The surface this nanobody covers on ClpS, the ATP-dependent Clp protease adaptor from a Planctomycetota bacterium, is mostly helical, bordered by a loop and a short strand. The gains, losses and ties described here, like the structures, come from computation and not from measurement.

Target sequence: MAHHLSPGPRSMPPPDTVAIPKRERASQSQRHPGWRVVLFNDDVNAIEMVILALQKAASLSLEVAEMVAQEAHLEGSAVVKRGLNEEDAAIMCGNLKRYSRIPGLTPGVTAVPEIDD

Starting nanobody, numbered sequentially along the chain: QVQLVESGGGLVQSGDSLRLSCTASGRSISIYTIGWYRQAPGKRRELVADILINGDTYYADSVKGRFTISRDNTKDTVYLQMNSLKPEDTAVYYCNAPKFDDPENYWGKGTQVTVSS

Predicted structure:
């Protein structure tokens, strides 16, 4: 039943449309942060499952996971993690959904990968 | 990208056991939650068992007590031990790893399990 849902990261704006300092790409390993994961608020997933997902799928401490969950609730969204490549950001979003869901009851959180300026 | 290959299906008699394997290549299985799904003829694909990165598990009610999901990250493999098989367990079994915005991403090709009485 889980059909493809969202428009996908390929529609994200290019990161170099403004006066961003020119940076040359050096290697794949960690030269330049590229992507972040953004968690969106919802009113259907249990907060305890959201916090667990942030700890386990994004490797956040309990305190940071609680702060991120609260920020998403209060502001509508929150950044979970930065400095990821595109594929790893997308994987983290999938794992966050899987950790936070209660099969048959709640769907798990919505998180998206975004280019990080 | 990760590729998933299921194996271990076959024709067995009611009451028999089978062990399915889902082996990952391209990326380590350790970074994914993995689910086993099955689809019987004329039915929707259904979640059978799920294993999170930390080893926590979920089982559908129809298989609780008979099926056991486990992971061995050193072999890049997730297993589904299926005991006390019944004709209603006849289906194609698929393993799946999550990724944002790609509902067909990271599915295996499936392995047929047929349980005769």

The first candidate is Y32K in the binder's CDR1, where the tyrosine rests against target I91. It comes out behind in the prediction. No reliable binding pose emerges, perhaps because a flexible, charged lysine covers isoleucine less well than a ring does.

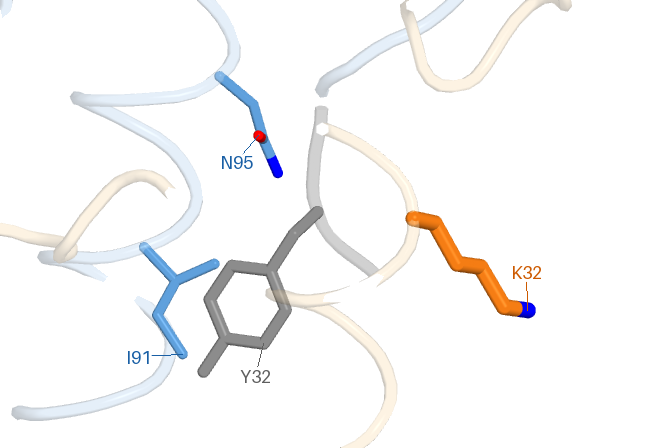
Y32K beside target I91 and N95, with the old side chain gray, the new one orange and target residues blue. These views use one predicted model apiece and draw its polar contacts as dashes; some don't hold up in repeat predictions, and the text doesn't count them.

In CDR3, P98V replaces a proline lying against target G94, N95 and R98. The candidate underperforms in silico. Its placement is uncertain; valine is similar in size, but lacks the ring that may hold this loop in shape.

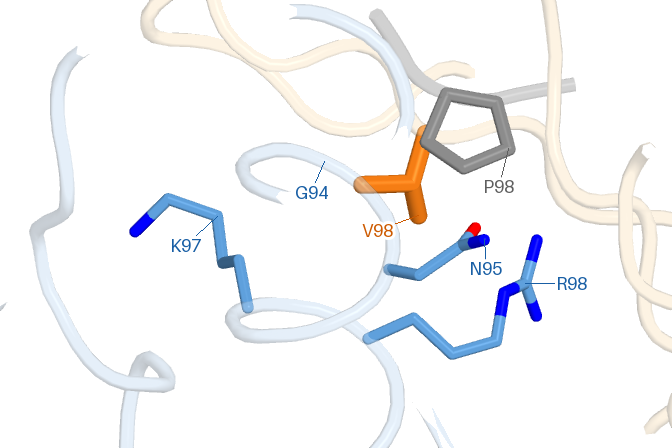
P98V with target G94, N95, K97 and R98.

F100I changes a CDR3 residue that contacts target A90, C93, V112 and P113 and forms a backbone hydrogen bond with A90. By the model, this candidate is less likely to bind. It finds no dependable pose, and isoleucine may be too small to span that nonpolar patch.

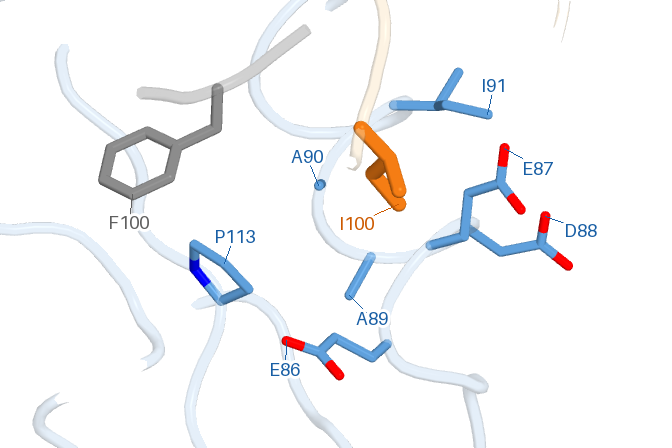
F100I with target E87, A90, I91 and P113.

N96D and A97Y come together in CDR3, where N96 hydrogen-bonds to target R98 and A97 only grazes it. The pair falls behind in the prediction. An aspartate might seem suited to arginine, but with added bulk next door and no trustworthy pose, the cause stays open.

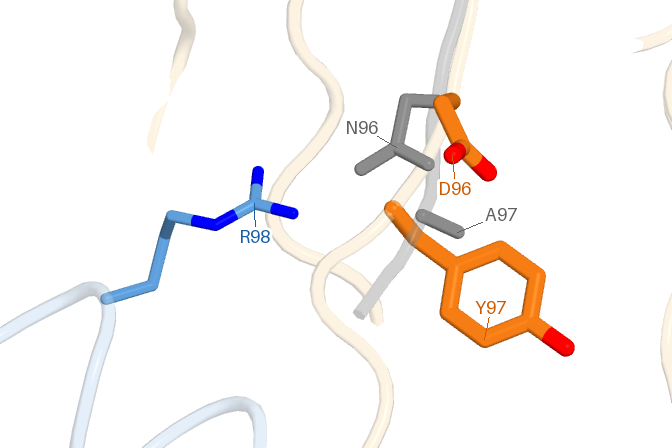
N96D and A97Y near target R98.

Y58F removes the hydroxyl from a CDR2 tyrosine that leans on target P103. It underperforms the parent sequence in silico. The pose is unresolved, and the known contact does not explain the loss, since the ring remains.

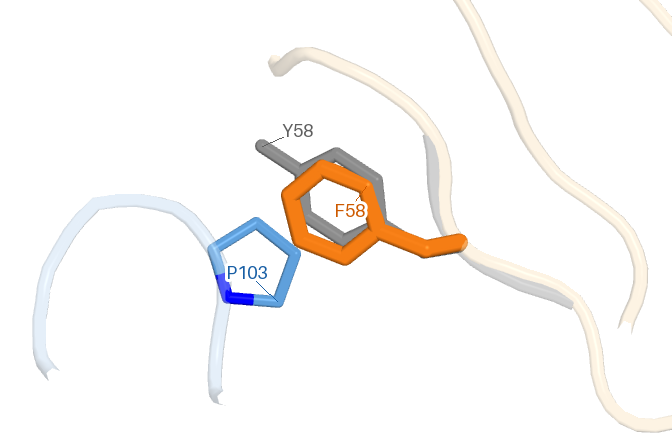
Y58F beside target P103.

Y106R changes a CDR3 tyrosine that hydrogen-bonds to target E87. The model rates it less likely to bind. Arginine could in principle pair with glutamate, but no convincing complex forms, so the tyrosine's shape may matter more than an opposite charge.

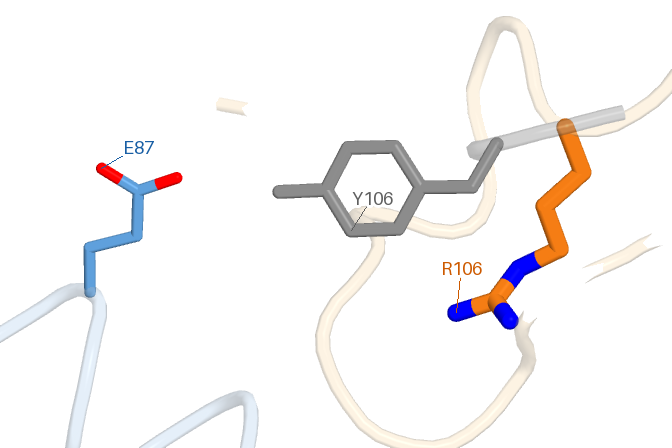
Y106R beside target E87.

The next candidate combines N54D and F100W. Binder N54, in CDR2, touches target Y99 and makes a backbone hydrogen bond with it, while F100 occupies the patch of A90, C93, V112 and P113. The pair comes out far ahead in the prediction, and this becomes the parent sequence. D54 keeps the old contacts, adds a further hydrogen bond to Y99 and forms a salt bridge with target K56. W100 covers the same patch without the backbone bond to A90. The charge pair and the broader ring are both plausible contributors, and neither is tested alone.

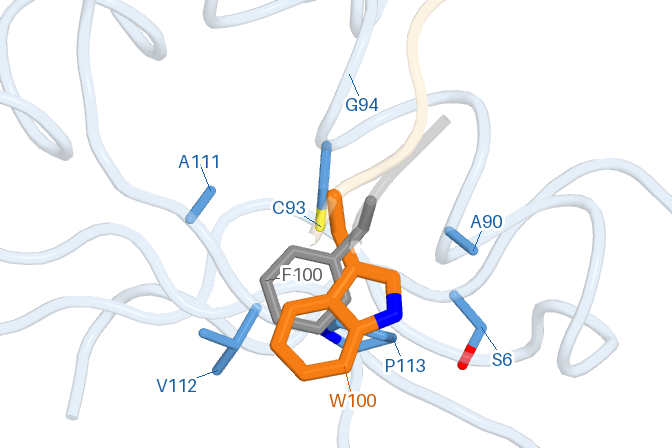
F100W among target A90, C93, V112 and P113.

L52I rearranges a CDR2 side chain that sits against target Y99. It underperforms badly in silico. No firm pose is found; branching closer to the backbone may crowd the loop or shorten its reach toward the tyrosine.

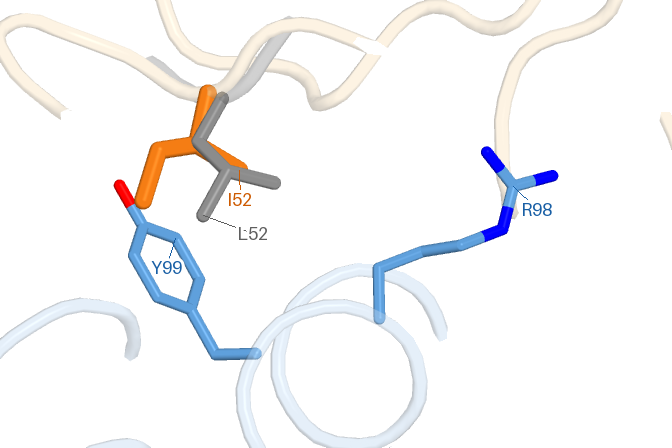
L52I with target R98 and Y99.

N105D puts a negative charge on a CDR3 residue that just brushes target R98. This candidate is more likely to bind, by the model, and the change is carried forward. D105 forms a salt bridge with R98, which probably explains the gain, as the side chain's shape hardly differs.

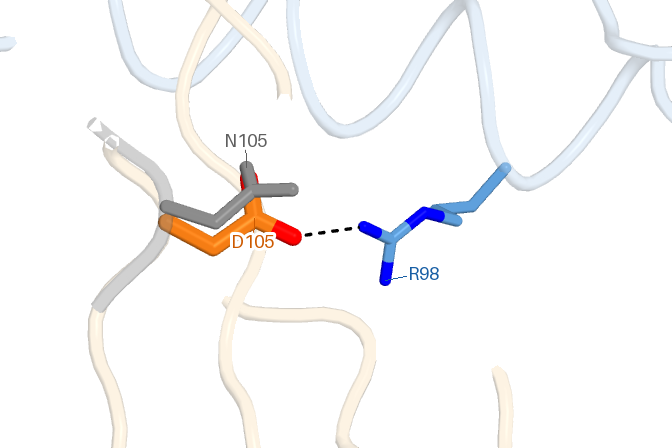
N105D beside target R98.

Y32F and D105L alter the binder's ring on target I91 and its new partner for target R98. Together they come out far behind in the prediction. F32 still meets I91, but L105 has no lasting contact. Elsewhere, binder W100 gains a backbone hydrogen bond with A90, and binder Q1 loses one with E87. The missing salt bridge is a likely cause, though the lost hydroxyl could contribute.

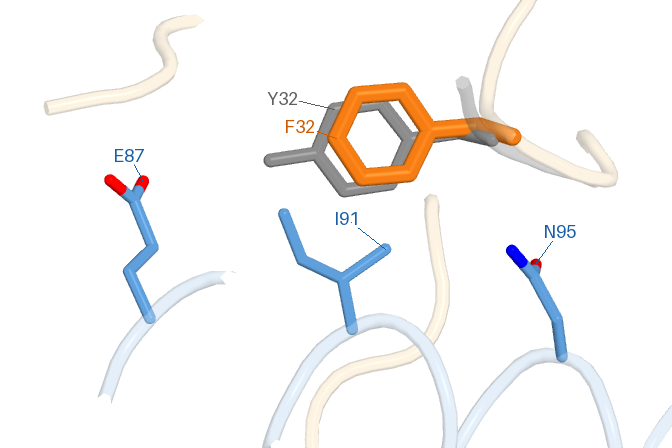
Y32F with target E87, I91 and N95.

P98L puts a longer side chain in place of the binder proline on target G94, N95 and R98. The model finds it much less likely to bind. The pose shifts, with L98 against target K97 and R98. Binder Y37 gains contact with P103 and binder D50 with R98, but binder R27 loses its salt bridges to E87 and D88, and Q1 its bond to E87. Leucine appears not to fit where proline did.

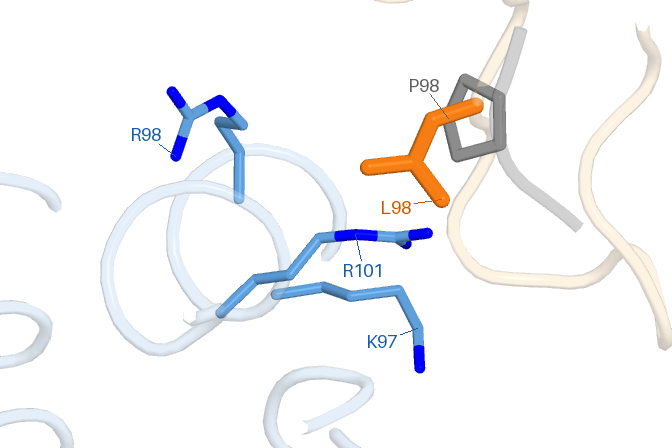
P98L with target K97, R98 and R101.

L52F brings an aromatic ring to the CDR2 leucine's place against target Y99. It outperforms in silico and joins the parent sequence. F52 reaches both R98 and Y99, and a flat ring probably suits the arginine and tyrosine better than either leucine or isoleucine. Binder I31 also gains contact with I91 and binder D102 a salt bridge with K97, while binder I53 loses its backbone hydrogen bond to Y99.

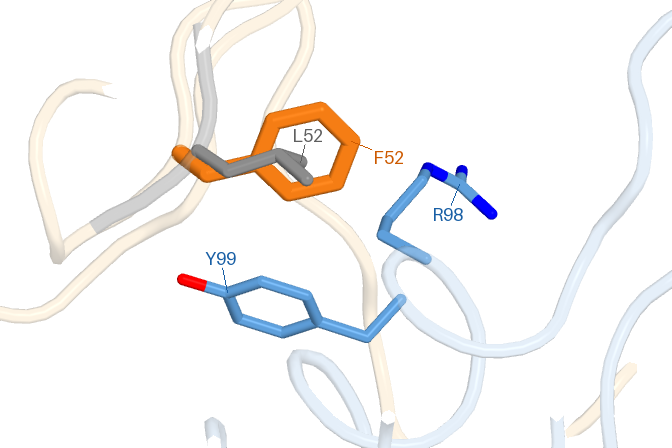
L52F with target R98 and Y99.

D54E lengthens the binder acid that pairs with target K56 and hydrogen-bonds to Y99. The prediction puts it about level, and the parent sequence keeps D54. Glutamate preserves the salt bridge and a hydrogen bond to Y99 and also lies against K56, while the backbone bond to Y99 passes to binder I53. Either length of acid seems able to serve here.

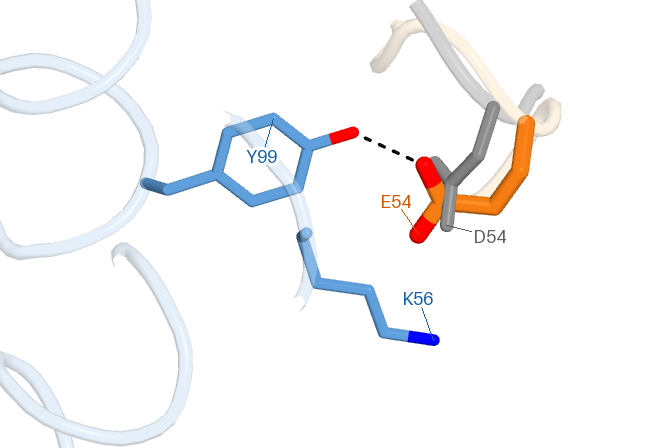
D54E with target K56 and Y99.

P98S swaps the binder proline, now resting on target G94 and R98, for a small polar residue. It lands far behind in the prediction. No reliable pose remains, which suggests that excess bulk is not the only way to upset this position.

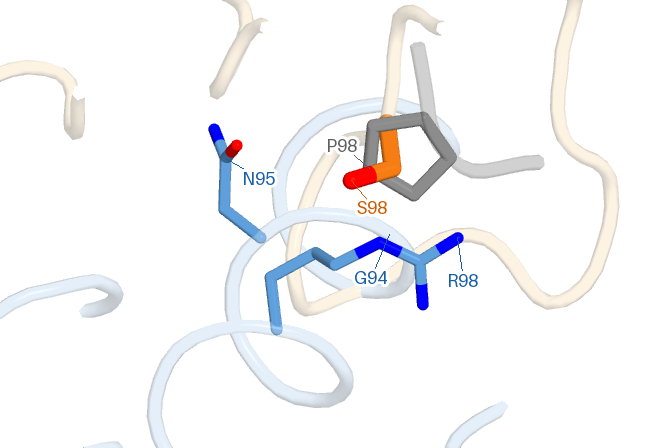
P98S with target G94, N95 and R98.

D56G and D105S remove binder acids: D56 in CDR2 skims target K56, and D105 pairs with target R98. The candidate is less likely to bind, by the model. Neither replacement holds a steady contact, and binder D102 loses its salt bridge with K97. Weaker charge pairing is a reasonable explanation, but the two changes cannot be separated.

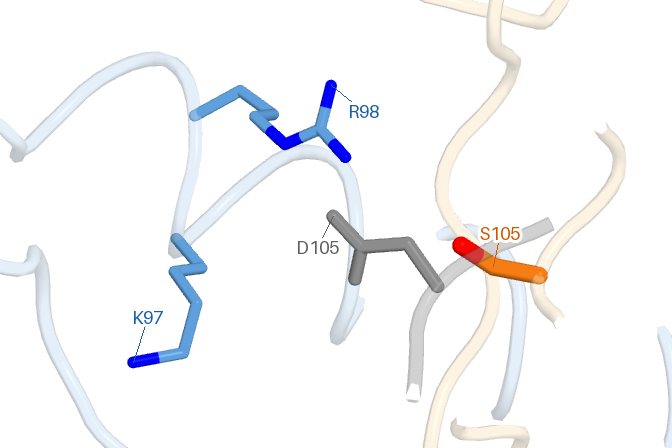
D105S near target K97 and R98.

P98L returns, this time with F52 in the parent sequence and the proline touching target G94 and R98. It underperforms by a wide margin in silico. The model settles on no pose, so the ring in CDR2 evidently does not compensate for losing proline.

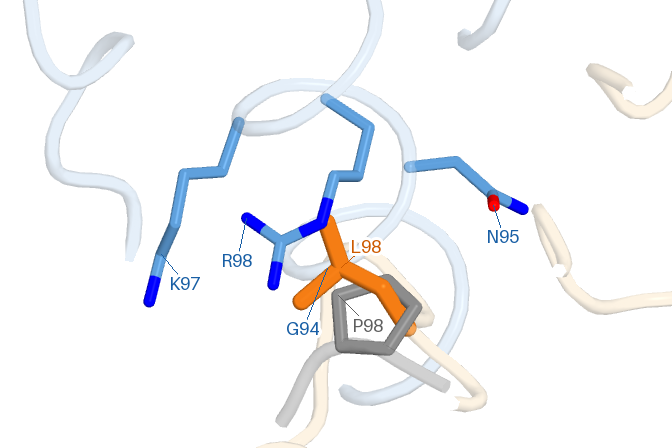
P98L with target G94, N95, K97 and R98.

Y32A and D102E shrink the binder residue on target I91 and lengthen the CDR3 acid paired with target K97. This combination is much less likely to bind, by the model. A32 only grazes I91 and N95, and E102 makes no stable contact. Lost packing, a misplaced charge or both could be responsible.

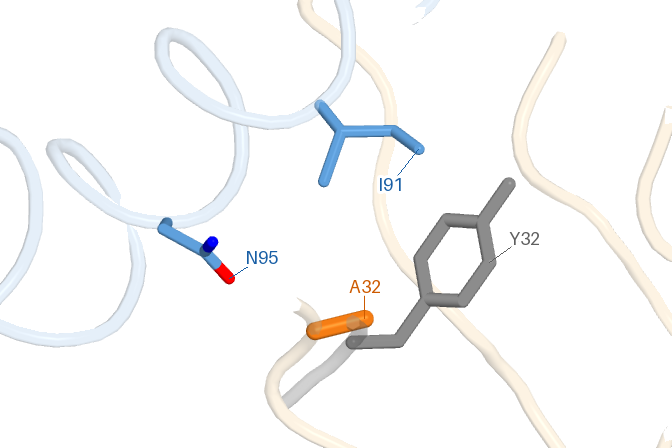
Y32A with target I91 and N95.

P98L is next paired with W100Y, changing the binder's contacts with target G94 and R98 and with the patch of A90, C93, V112 and P113. The prediction places the pair far behind. No dependable pose appears, and because P98L alone already does this, little can be inferred about tyrosine at position 100.

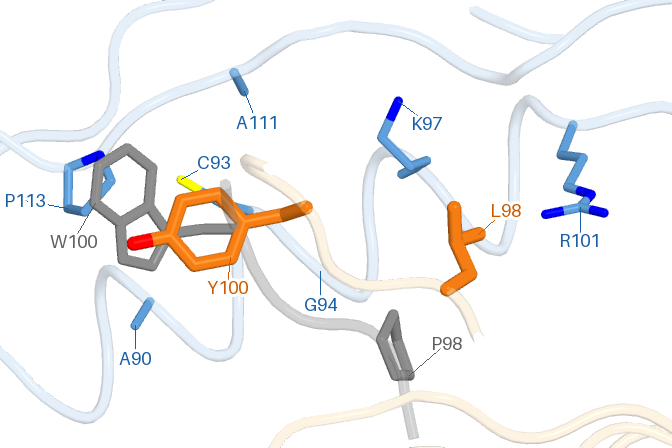
W100Y and P98L with target A90, C93, G94, K97 and P113.

P98Y places a large aromatic side chain where the binder proline meets target G94 and R98. It underperforms heavily in silico. The pose is again unresolved. Small, branched and large replacements all lose ground here, pointing to proline's compact ring and backbone constraint as the likely requirement.

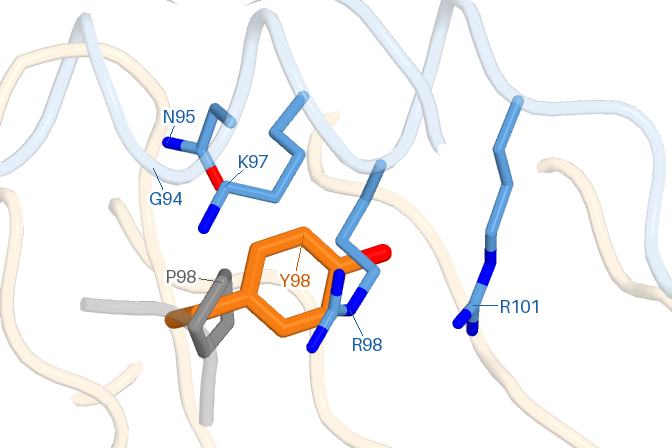
P98Y with target G94, N95, K97, R98 and R101.

The best design carries L52F, N54D, F100W and N105D. It comes out far ahead of the start in the prediction, with a confidently modelled interface.

Final sequence: QVQLVESGGGLVQSGDSLRLSCTASGRSISIYTIGWYRQAPGKRRELVADIFIDGDTYYADSVKGRFTISRDNTKDTVYLQMNSLKPEDTAVYYCNAPKWDDPEDYWGKGTQVTVSS

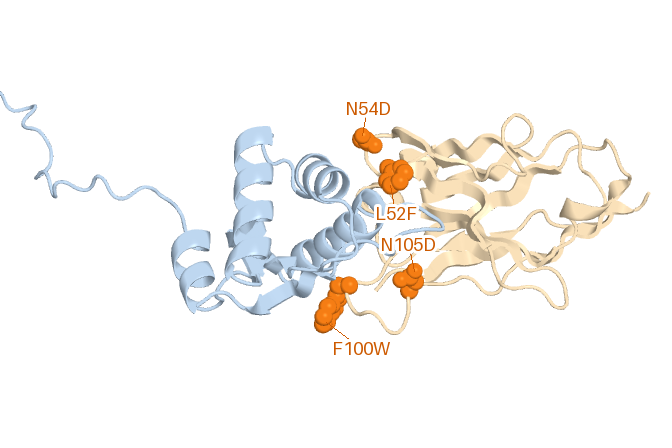
The final complex, with the target pale blue, the binder pale orange and side chains that differ from the start as orange spheres.

For this target, the predictions favor a binder that meets the basic residues with acids and covers the nonpolar surfaces with rings. The clearest single-change support is for aspartate at binder position 105, facing target R98, and phenylalanine at 52, against target R98 and Y99. Position 54 takes aspartate or glutamate toward target K56. Position 100 appears to need a large aromatic over target A90, C93, V112 and P113, though tryptophan's predicted benefit is shared with N54D.

The predictions also favor keeping binder P98 against target G94 and R98, along with the tyrosines at 32, 58 and 106. In the final model, binder D102 pairs with target K97 and N96 hydrogen-bonds to target R98. Binder R27 pairs with E87 and D88, D50 with R101, and I31 and T33 hydrogen-bond to N95, although these four binder positions are never varied. The changes to avoid, by the model, are replacing proline 98, putting isoleucine at 52 or 100, trading tyrosine 32 or 106 for a basic residue, and removing the charge at 105.